Tuning a minibinder against a DUF5615 protein

The target was a DUF5615 domain-containing protein from the Sulfolobaceae, a family of heat-loving archaea. The sequence used, which may be one domain of the full protein, was: MIPIIFDLSLKGFYKWCKKRLEYLGFEPMVTPYRYDYQIMIYAELINGIVVTTDKDFLKFKRAVVLKNDKYEKMYVRMLKEIHRILEA

The site was a mostly helical surface that mixed aliphatic and aromatic side chains with charged ones. A minibinder of 77 residues lay against it with its second and third helices, starting from this sequence: GPEVVARLLRKARADFGAARTMDESLAVASNSLDATLREYRAGHIDKAEVNFVYSKILDMLIPAFVAYLKSLRRRNQ

In silico complex, binder last:
Amino acid sequence: MIPIIFDLSLKGFYKWCKKRLEYLGFEPMVTPYRYDYQIMIYAELINGIVVTTDKDFLKFKRAVVLKNDKYEKMYVRMLKEIHRILEA
Amino acid sequence: GPEVVARLLRKARADFGAARTMDESLAVASNSLDATLREYRAGHIDKAEVNFVYSKILDMLIPAFVAYLKSLRRRNQ
């Protein structure tokens, strides 16, 4: 299962989409780390994808950067970015 | 109103059925959410109806994404 690692600011969105992601076969989790470099090192170690609102992550290949929006729109955008990452 | 909701869901279901790739299925999902929001802004449906349609559209996406992930696992074997 592919880990999907949410930053702490997205804990609400994580809770909303957790079961939806699990049904698809992903492993959603909230990061245990506060600093960007720790989050990305951890994600690389477990071959996960990071989901965040922090634009500093735009430079990382396996990060999804979302804008705050209605959860359903954020979810479809997240799946589009996950699909792009998995096809890279 | 209920007629608009039924129309939105019928169109989304047809569009998902016609999609051949994961990119197309994701585009259908995105377009269906946008169409729903347009009906809300036009006053044809209320917020509860938006939430209902959104939930159904996301449910329709599940089989396509599950099939995609299954096929991805086969490619990587």

In the starting model, the binder's second helix ran along the target from Glu72 and Lys73, past Val76, Leu79 and Lys80, to His83. Its third helix stretched from target Lys70 to Glu87, crossing a hydrophobic patch formed by target Leu24, Phe26 and Leu79. However plausible they seem, the structures and binding effects described here were all computed, not measured. Each design was made from the best one so far, called the parent, and compared with it.

The first design carried Leu26Met, in the binder's second helix, where the leucine had rested against target Leu79, Lys80 and His83. Introducing it gave a decline in predicted binding, and the starting design remained the parent. The methionine kept Leu79 and Lys80 but traded His83 for Val76, while binder Phe65 picked up His83. A flexible, unbranched chain probably fitted this spot less snugly than leucine, despite their similar size.

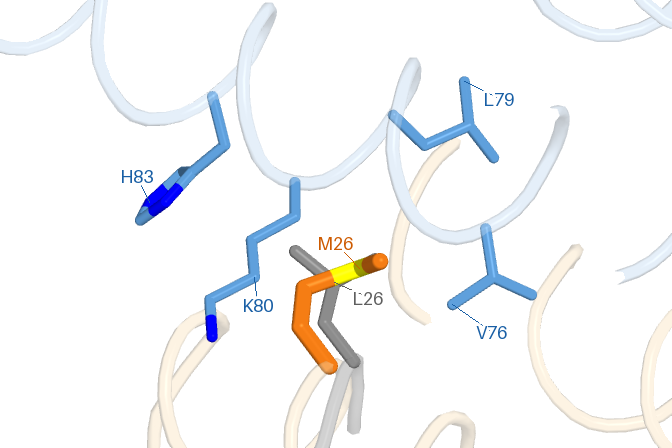
Binder mutation Leu26Met, with the old side chain in gray, the new one in orange, and target Val76, Leu79, Lys80 and His83 in blue. In every panel, a dashed line is a polar contact in that particular model; the discussion ignores those that don't recur across predictions.

Asp23Ser, a turn earlier in the same helix, replaced an aspartate that had hydrogen-bonded to target His83. The variant was predicted to be affinity-preserving and was not carried forward. The serine only grazed His83, which suggested that the original hydrogen bond had contributed little, as is common where water can satisfy the same groups.

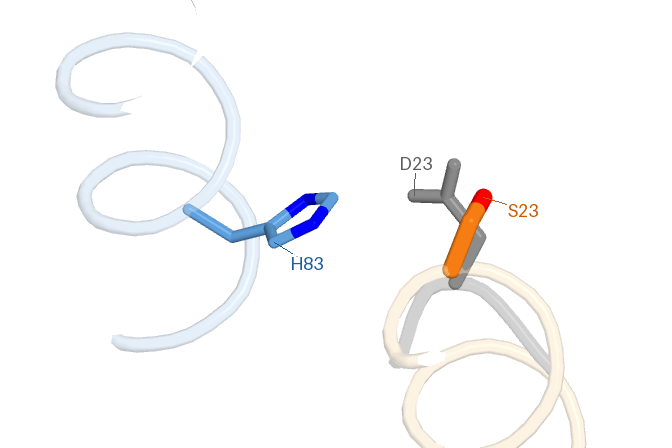
Binder mutation Asp23Ser beside target His83.

Leu37Glu changed a residue farther along the second helix, where leucine had made only glancing contact with target Lys73. Introduced into the parent, it produced a gain in computed binding, and this design became the new parent. The glutamate formed a salt bridge with Lys73, while binder Asp34 lost its own bridge to that lysine. The target residue had thus changed partners, and the likely benefit was a better-placed carboxylate at a position where a hydrophobic side chain had done little.

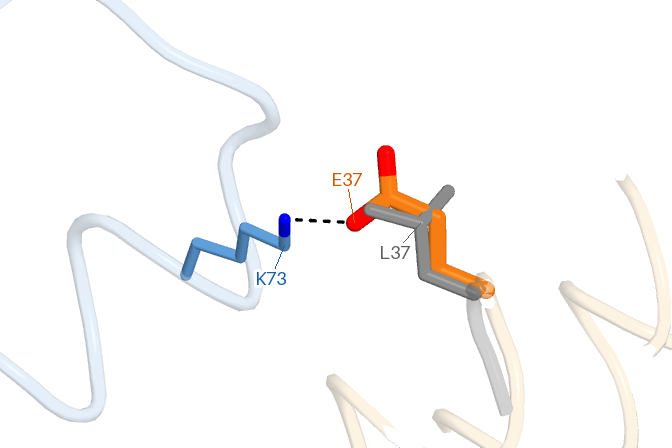
Binder mutation Leu37Glu beside target Lys73.

Gly17Ala added a methyl group in the binder's first helix, at a position with no lasting contact with the target. It made modelled binding no different to speak of, and the parent was kept. The alanine did not engage the target either. Alanine generally favors a helix more than glycine does, but any such benefit went unseen here.

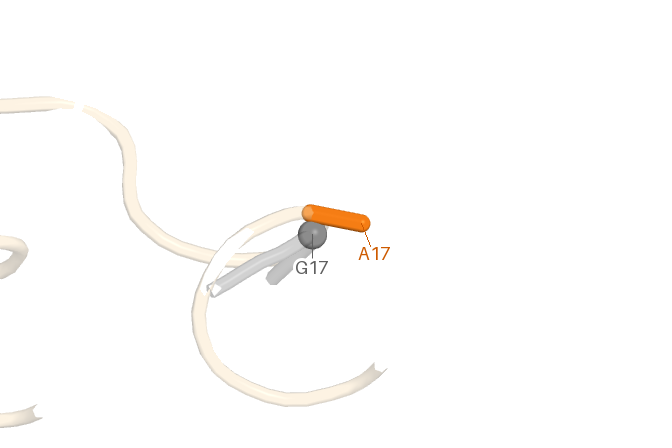
Binder mutation Gly17Ala, with no target residue near enough to be drawn.

Leu26Val returned to the second-helix leucine that lay against target Leu79, Lys80 and His83. Predicted affinity following this mutation turned out far lower, so the leucine stayed. Of those partners, valine held only Lys80, and a contact gained between binder Ile62 and target Leu24 did not compensate. Valine is shorter and less comfortable in a helix. Since methionine had also let go of His83, the position seemed to need leucine's particular reach and shape.

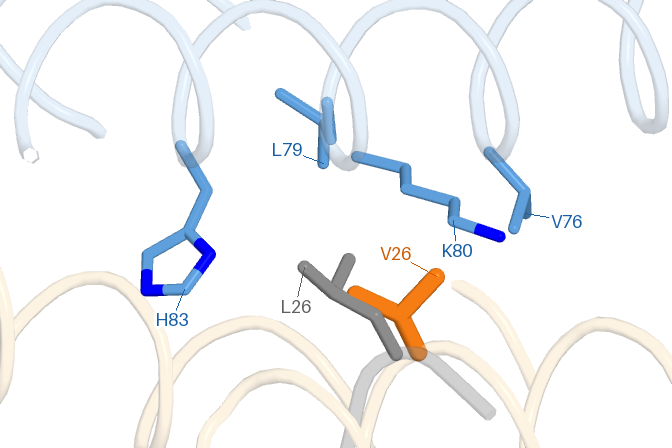
Binder mutation Leu26Val among target Val76, Leu79, Lys80 and His83.

Leu33Tyr put an aromatic ring in the second helix, where leucine had touched target Lys73 and Val76. The computed effect was that binding got much weaker, and the design was set aside. The tyrosine kept both partners and added target Glu72, while binder Tyr54 reached Lys73 and binder Leu61 reached Val76. However, binder Ala29, Leu58 and Val66 came away from target Val76, Glu72 and Leu24, respectively. The bulky ring probably shifted the seating of both helices, so that new contacts came at the expense of the overall fit.

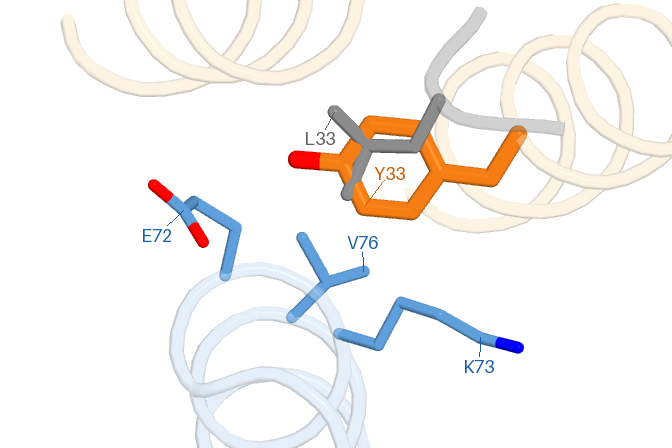
Binder mutation Leu33Tyr with target Glu72, Lys73 and Val76.

Ile62Asp placed a negative charge in the binder's third helix, where the parent's isoleucine had leaned on target Tyr23. Introducing it brought a large improvement in predicted binding, and Leu37Glu+Ile62Asp became the parent. The aspartate formed a salt bridge with target Arg20 and a hydrogen bond with Tyr75, while nestling against Tyr23, Leu24 and Tyr75. Binder Asp59 now also paired with Arg20, binder Leu58 lay against that arginine, and binder Ser30 hydrogen-bonded to target Lys80. The carboxylate apparently drew Arg20 into a polar network that isoleucine could not support. A position occupied by a hydrophobic residue had turned out to have polar partners within reach.

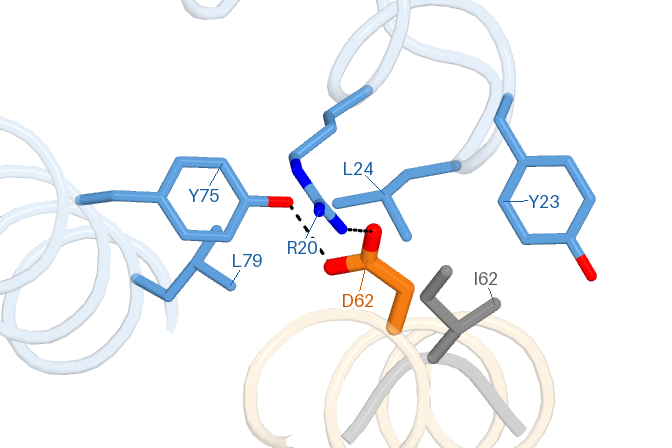
Binder mutation Ile62Asp with target Arg20, Tyr23, Leu24, Tyr75 and Leu79.

Asn51Gln lengthened an amide side chain early in the third helix, where asparagine had hydrogen-bonded to target Lys70. The variant was classed as affinity-preserving in the predictions and was not adopted. The glutamine found no stable partner, and binder Tyr54 also slipped off Lys70. Contacts with this loop lysine therefore seemed to count for little.

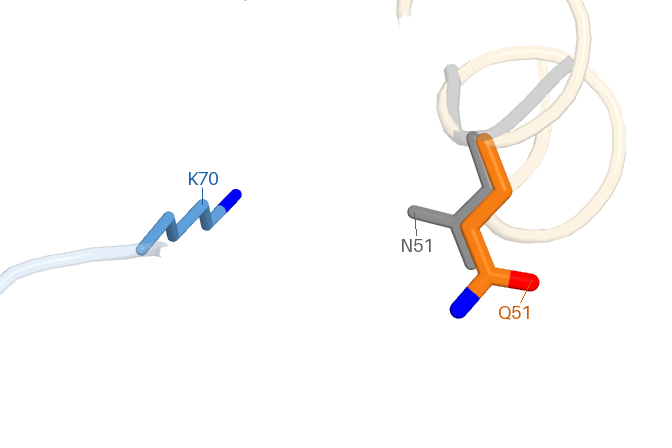
Binder mutation Asn51Gln beside target Lys70.

Arg73Lys exchanged one positive residue for another near the end of the binder's third helix, where the arginine had no persistent contact with the target. Introduced into the parent, it produced essentially no net change in computed binding, and the arginine was retained. The lysine likewise stayed unengaged, as might be expected of a conservative swap outside the working interface.

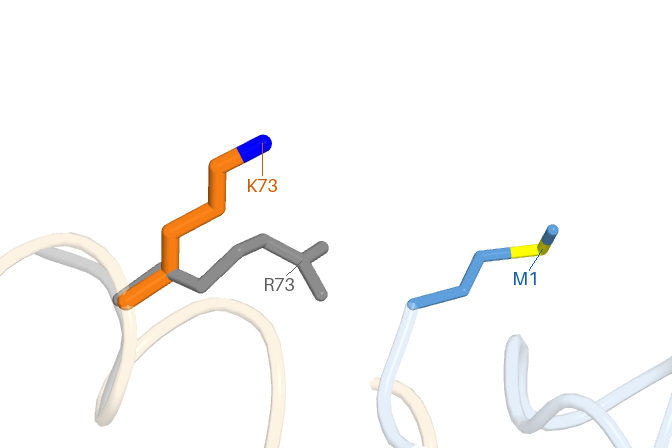
Binder mutation Arg73Lys with target Met1.

Phe65Tyr added a hydroxyl to a third-helix ring that had sat among target Leu24, Phe26, Leu79 and His83. It made predicted binding about the same, so the parent stood. The tyrosine kept all those neighbors and hydrogen-bonded to the target backbone at Leu79 and His83. Meanwhile, binder Ser30 lost its bond to target Lys80, and binder Leu61 left target Leu79. Either the gains and losses offset each other, or the ring shared by both residues did most of the work.

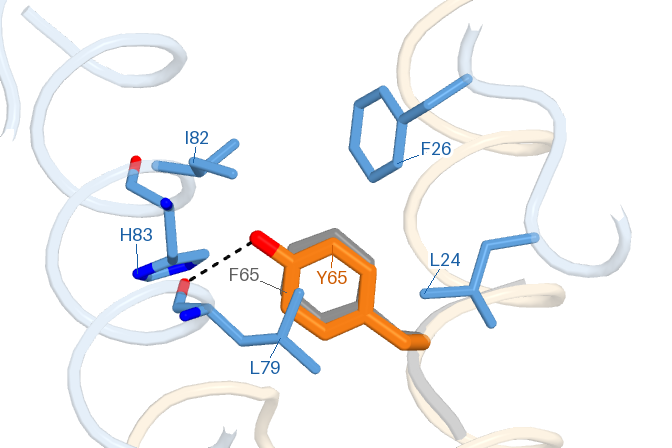
Binder mutation Phe65Tyr among target Leu24, Phe26, Leu79, Ile82 and His83.

Leu61Arg brought a long, charged side chain to a third-helix position where leucine had contacted target Leu79. The predicted effect was that binding got far weaker, and the mutation was dropped. The variant could not be placed on the target with confidence, so its contacts were unknown. A plausible explanation was that arginine, facing a largely hydrophobic surface, had too little room and no good partner for its charge.

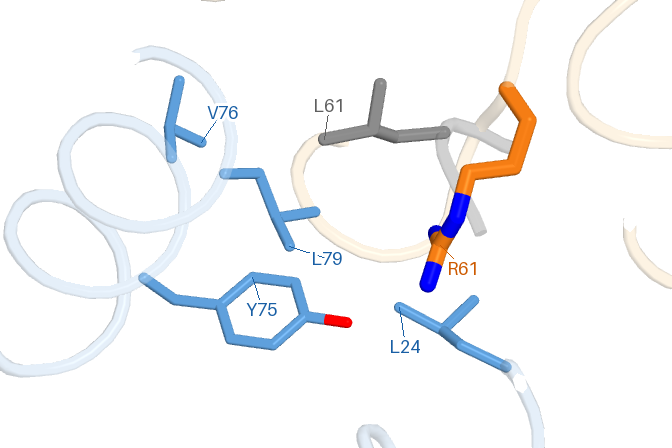
Binder mutation Leu61Arg, laid onto the parent's pose, with target Leu24, Tyr75, Val76 and Leu79.

Pro63Glu replaced a proline within the third helix that had only brushed target Tyr23. Modelled affinity following the change turned out higher, making Leu37Glu+Ile62Asp+Pro63Glu the parent. The glutamate lay against Tyr23 and hydrogen-bonded to it, and binder Leu61 gained contact with target Val76. Binder Ser30 let go of target Lys80, and binder Asn51 and Tyr54 parted from target Lys70. The gain may have come from the hold on Tyr23, from restoring the backbone hydrogen bond that proline cannot donate in a helix, or from both.

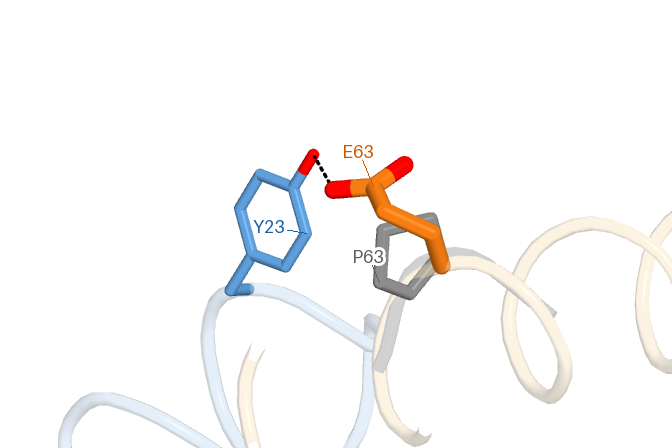
Binder mutation Pro63Glu beside target Tyr23.

Tyr54Phe removed the hydroxyl from a third-helix ring that had rested on target Glu72. Introducing it gave no real shift in predicted binding, and the tyrosine was kept. The phenylalanine stayed on Glu72 and regained target Lys70. The hydroxyl appeared dispensable, and contact with Lys70 again seemed to matter little.

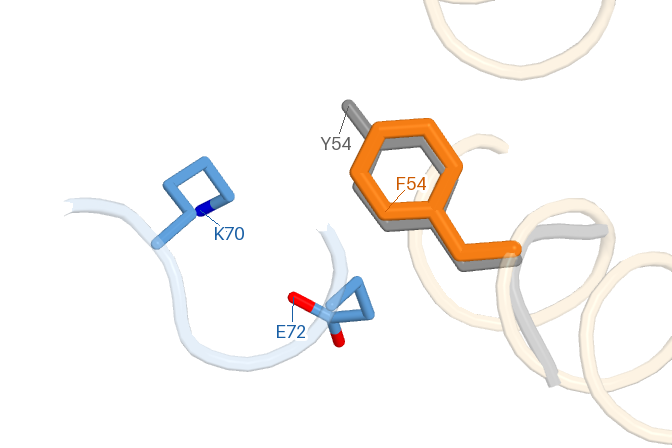
Binder mutation Tyr54Phe with target Lys70 and Glu72.

Arg75Leu, at the far end of the binder's third helix, replaced an arginine that had formed a salt bridge with target Glu87. The variant was computed to be affinity-lowering and was discarded. The leucine made no sustained contact with the target. Losing the charge pair was the likeliest cause, which suggested that an interaction could matter even at the edge of the site.

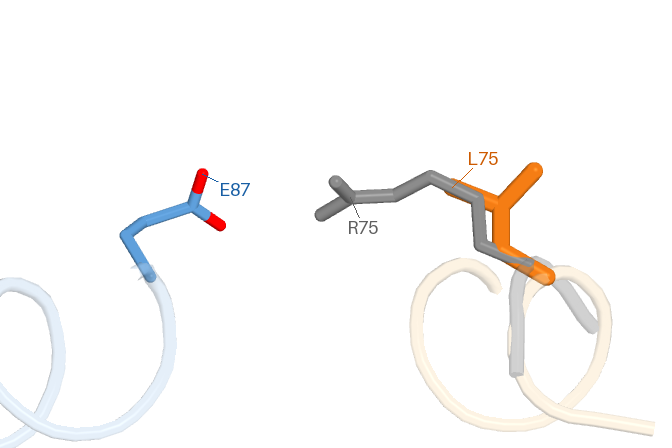
Binder mutation Arg75Leu beside target Glu87.

Leu72Arg altered the binder one turn earlier, where leucine had touched target Leu86. Introduced into the parent, it produced no appreciable change in modelled binding and was not carried forward. The arginine still lay against Leu86 and added a hydrogen bond to its backbone. Its aliphatic stem probably stood in for leucine, and near the rim its charged tip could presumably stay in water more easily than at binder position 61.

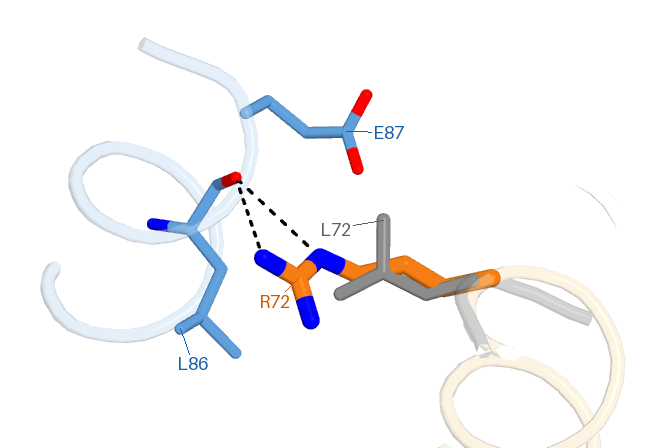
Binder mutation Leu72Arg with target Leu86 and Glu87.

Phe65Leu put an aliphatic side chain in place of the third-helix ring that contacted target Leu24, Phe26, Leu79 and His83. It made predicted binding much weaker, and the phenylalanine stayed. The leucine only skimmed Leu24 and Leu79. Binder Leu26 also lost target His83, binder Leu61 lost target Val76, and binder Ser55 lost its backbone hydrogen bond to target Arg20, although binder Asp62 settled against that arginine. Because tyrosine had been tolerated here, the patch seemed to require a large aromatic ring, which may also have steadied the surrounding interface.

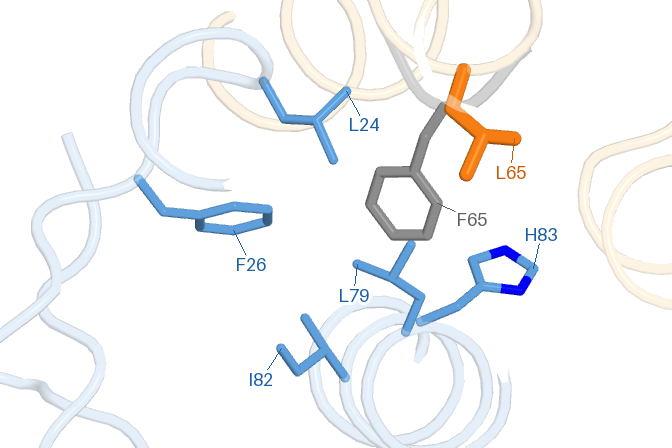
Binder mutation Phe65Leu among target Leu24, Phe26, Leu79, Ile82 and His83.

Leu69Ala shortened a side chain one turn along the third helix, where leucine had covered target Leu24 and Phe26. The expected effect, as computed, was that binding got weaker, so the parent was unchanged. The alanine scarcely reached Leu24, and binder Phe65 lost its contact with target His83. A methyl group was probably too small to cover this side of the patch or to support the neighboring ring.

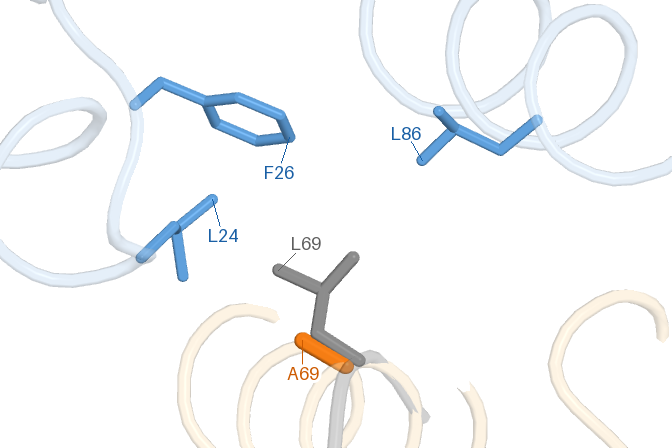
Binder mutation Leu69Ala with target Leu24, Phe26 and Leu86.

The best design overall was Leu37Glu+Ile62Asp+Pro63Glu. It was predicted to bind far better than the starting design, and its interface was modelled with confidence. Its sequence was: GPEVVARLLRKARADFGAARTMDESLAVASNSLDATEREYRAGHIDKAEVNFVYSKILDMLDEAFVAYLKSLRRRNQ

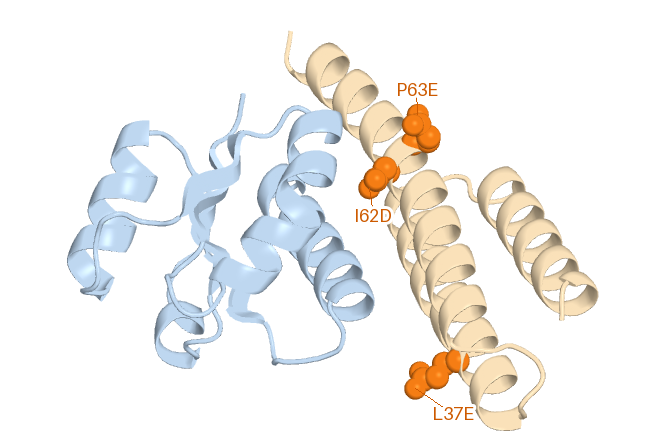
The whole final complex, with the target in pale blue, the binder in pale orange, and the side chains of Leu37Glu+Ile62Asp+Pro63Glu as orange spheres.

Taken together, the predictions favored a closely fitted hydrophobic center. Binder position 65 needed an aromatic ring, either phenylalanine or tyrosine, against target Leu24, Phe26, Leu79 and His83. Leucine was the best residue tried at binder position 26, against target Leu79, Lys80 and His83; at 33, against Glu72 and Lys73; at 61, against Val76 and Leu79; and at 69, against Leu24 and Phe26.

Around that center, the predictions favored charged side chains with specific partners. Aspartate at binder position 62, engaging target Arg20 and Tyr75, gave the largest computed gain. Glutamates at binder positions 37 and 63 suited target Lys73 and Tyr23, respectively, and binder Arg75 was worth keeping opposite target Glu87. Binder positions 17, 23, 51, 54, 72 and 73 tolerated the mutations tried without benefiting from them. The changes to avoid, according to the models, were shrinking or reshaping the hydrophobic side chains at 26, 65 and 69, putting a bulky ring at 33, placing arginine at 61, and giving up the positive charge at 75.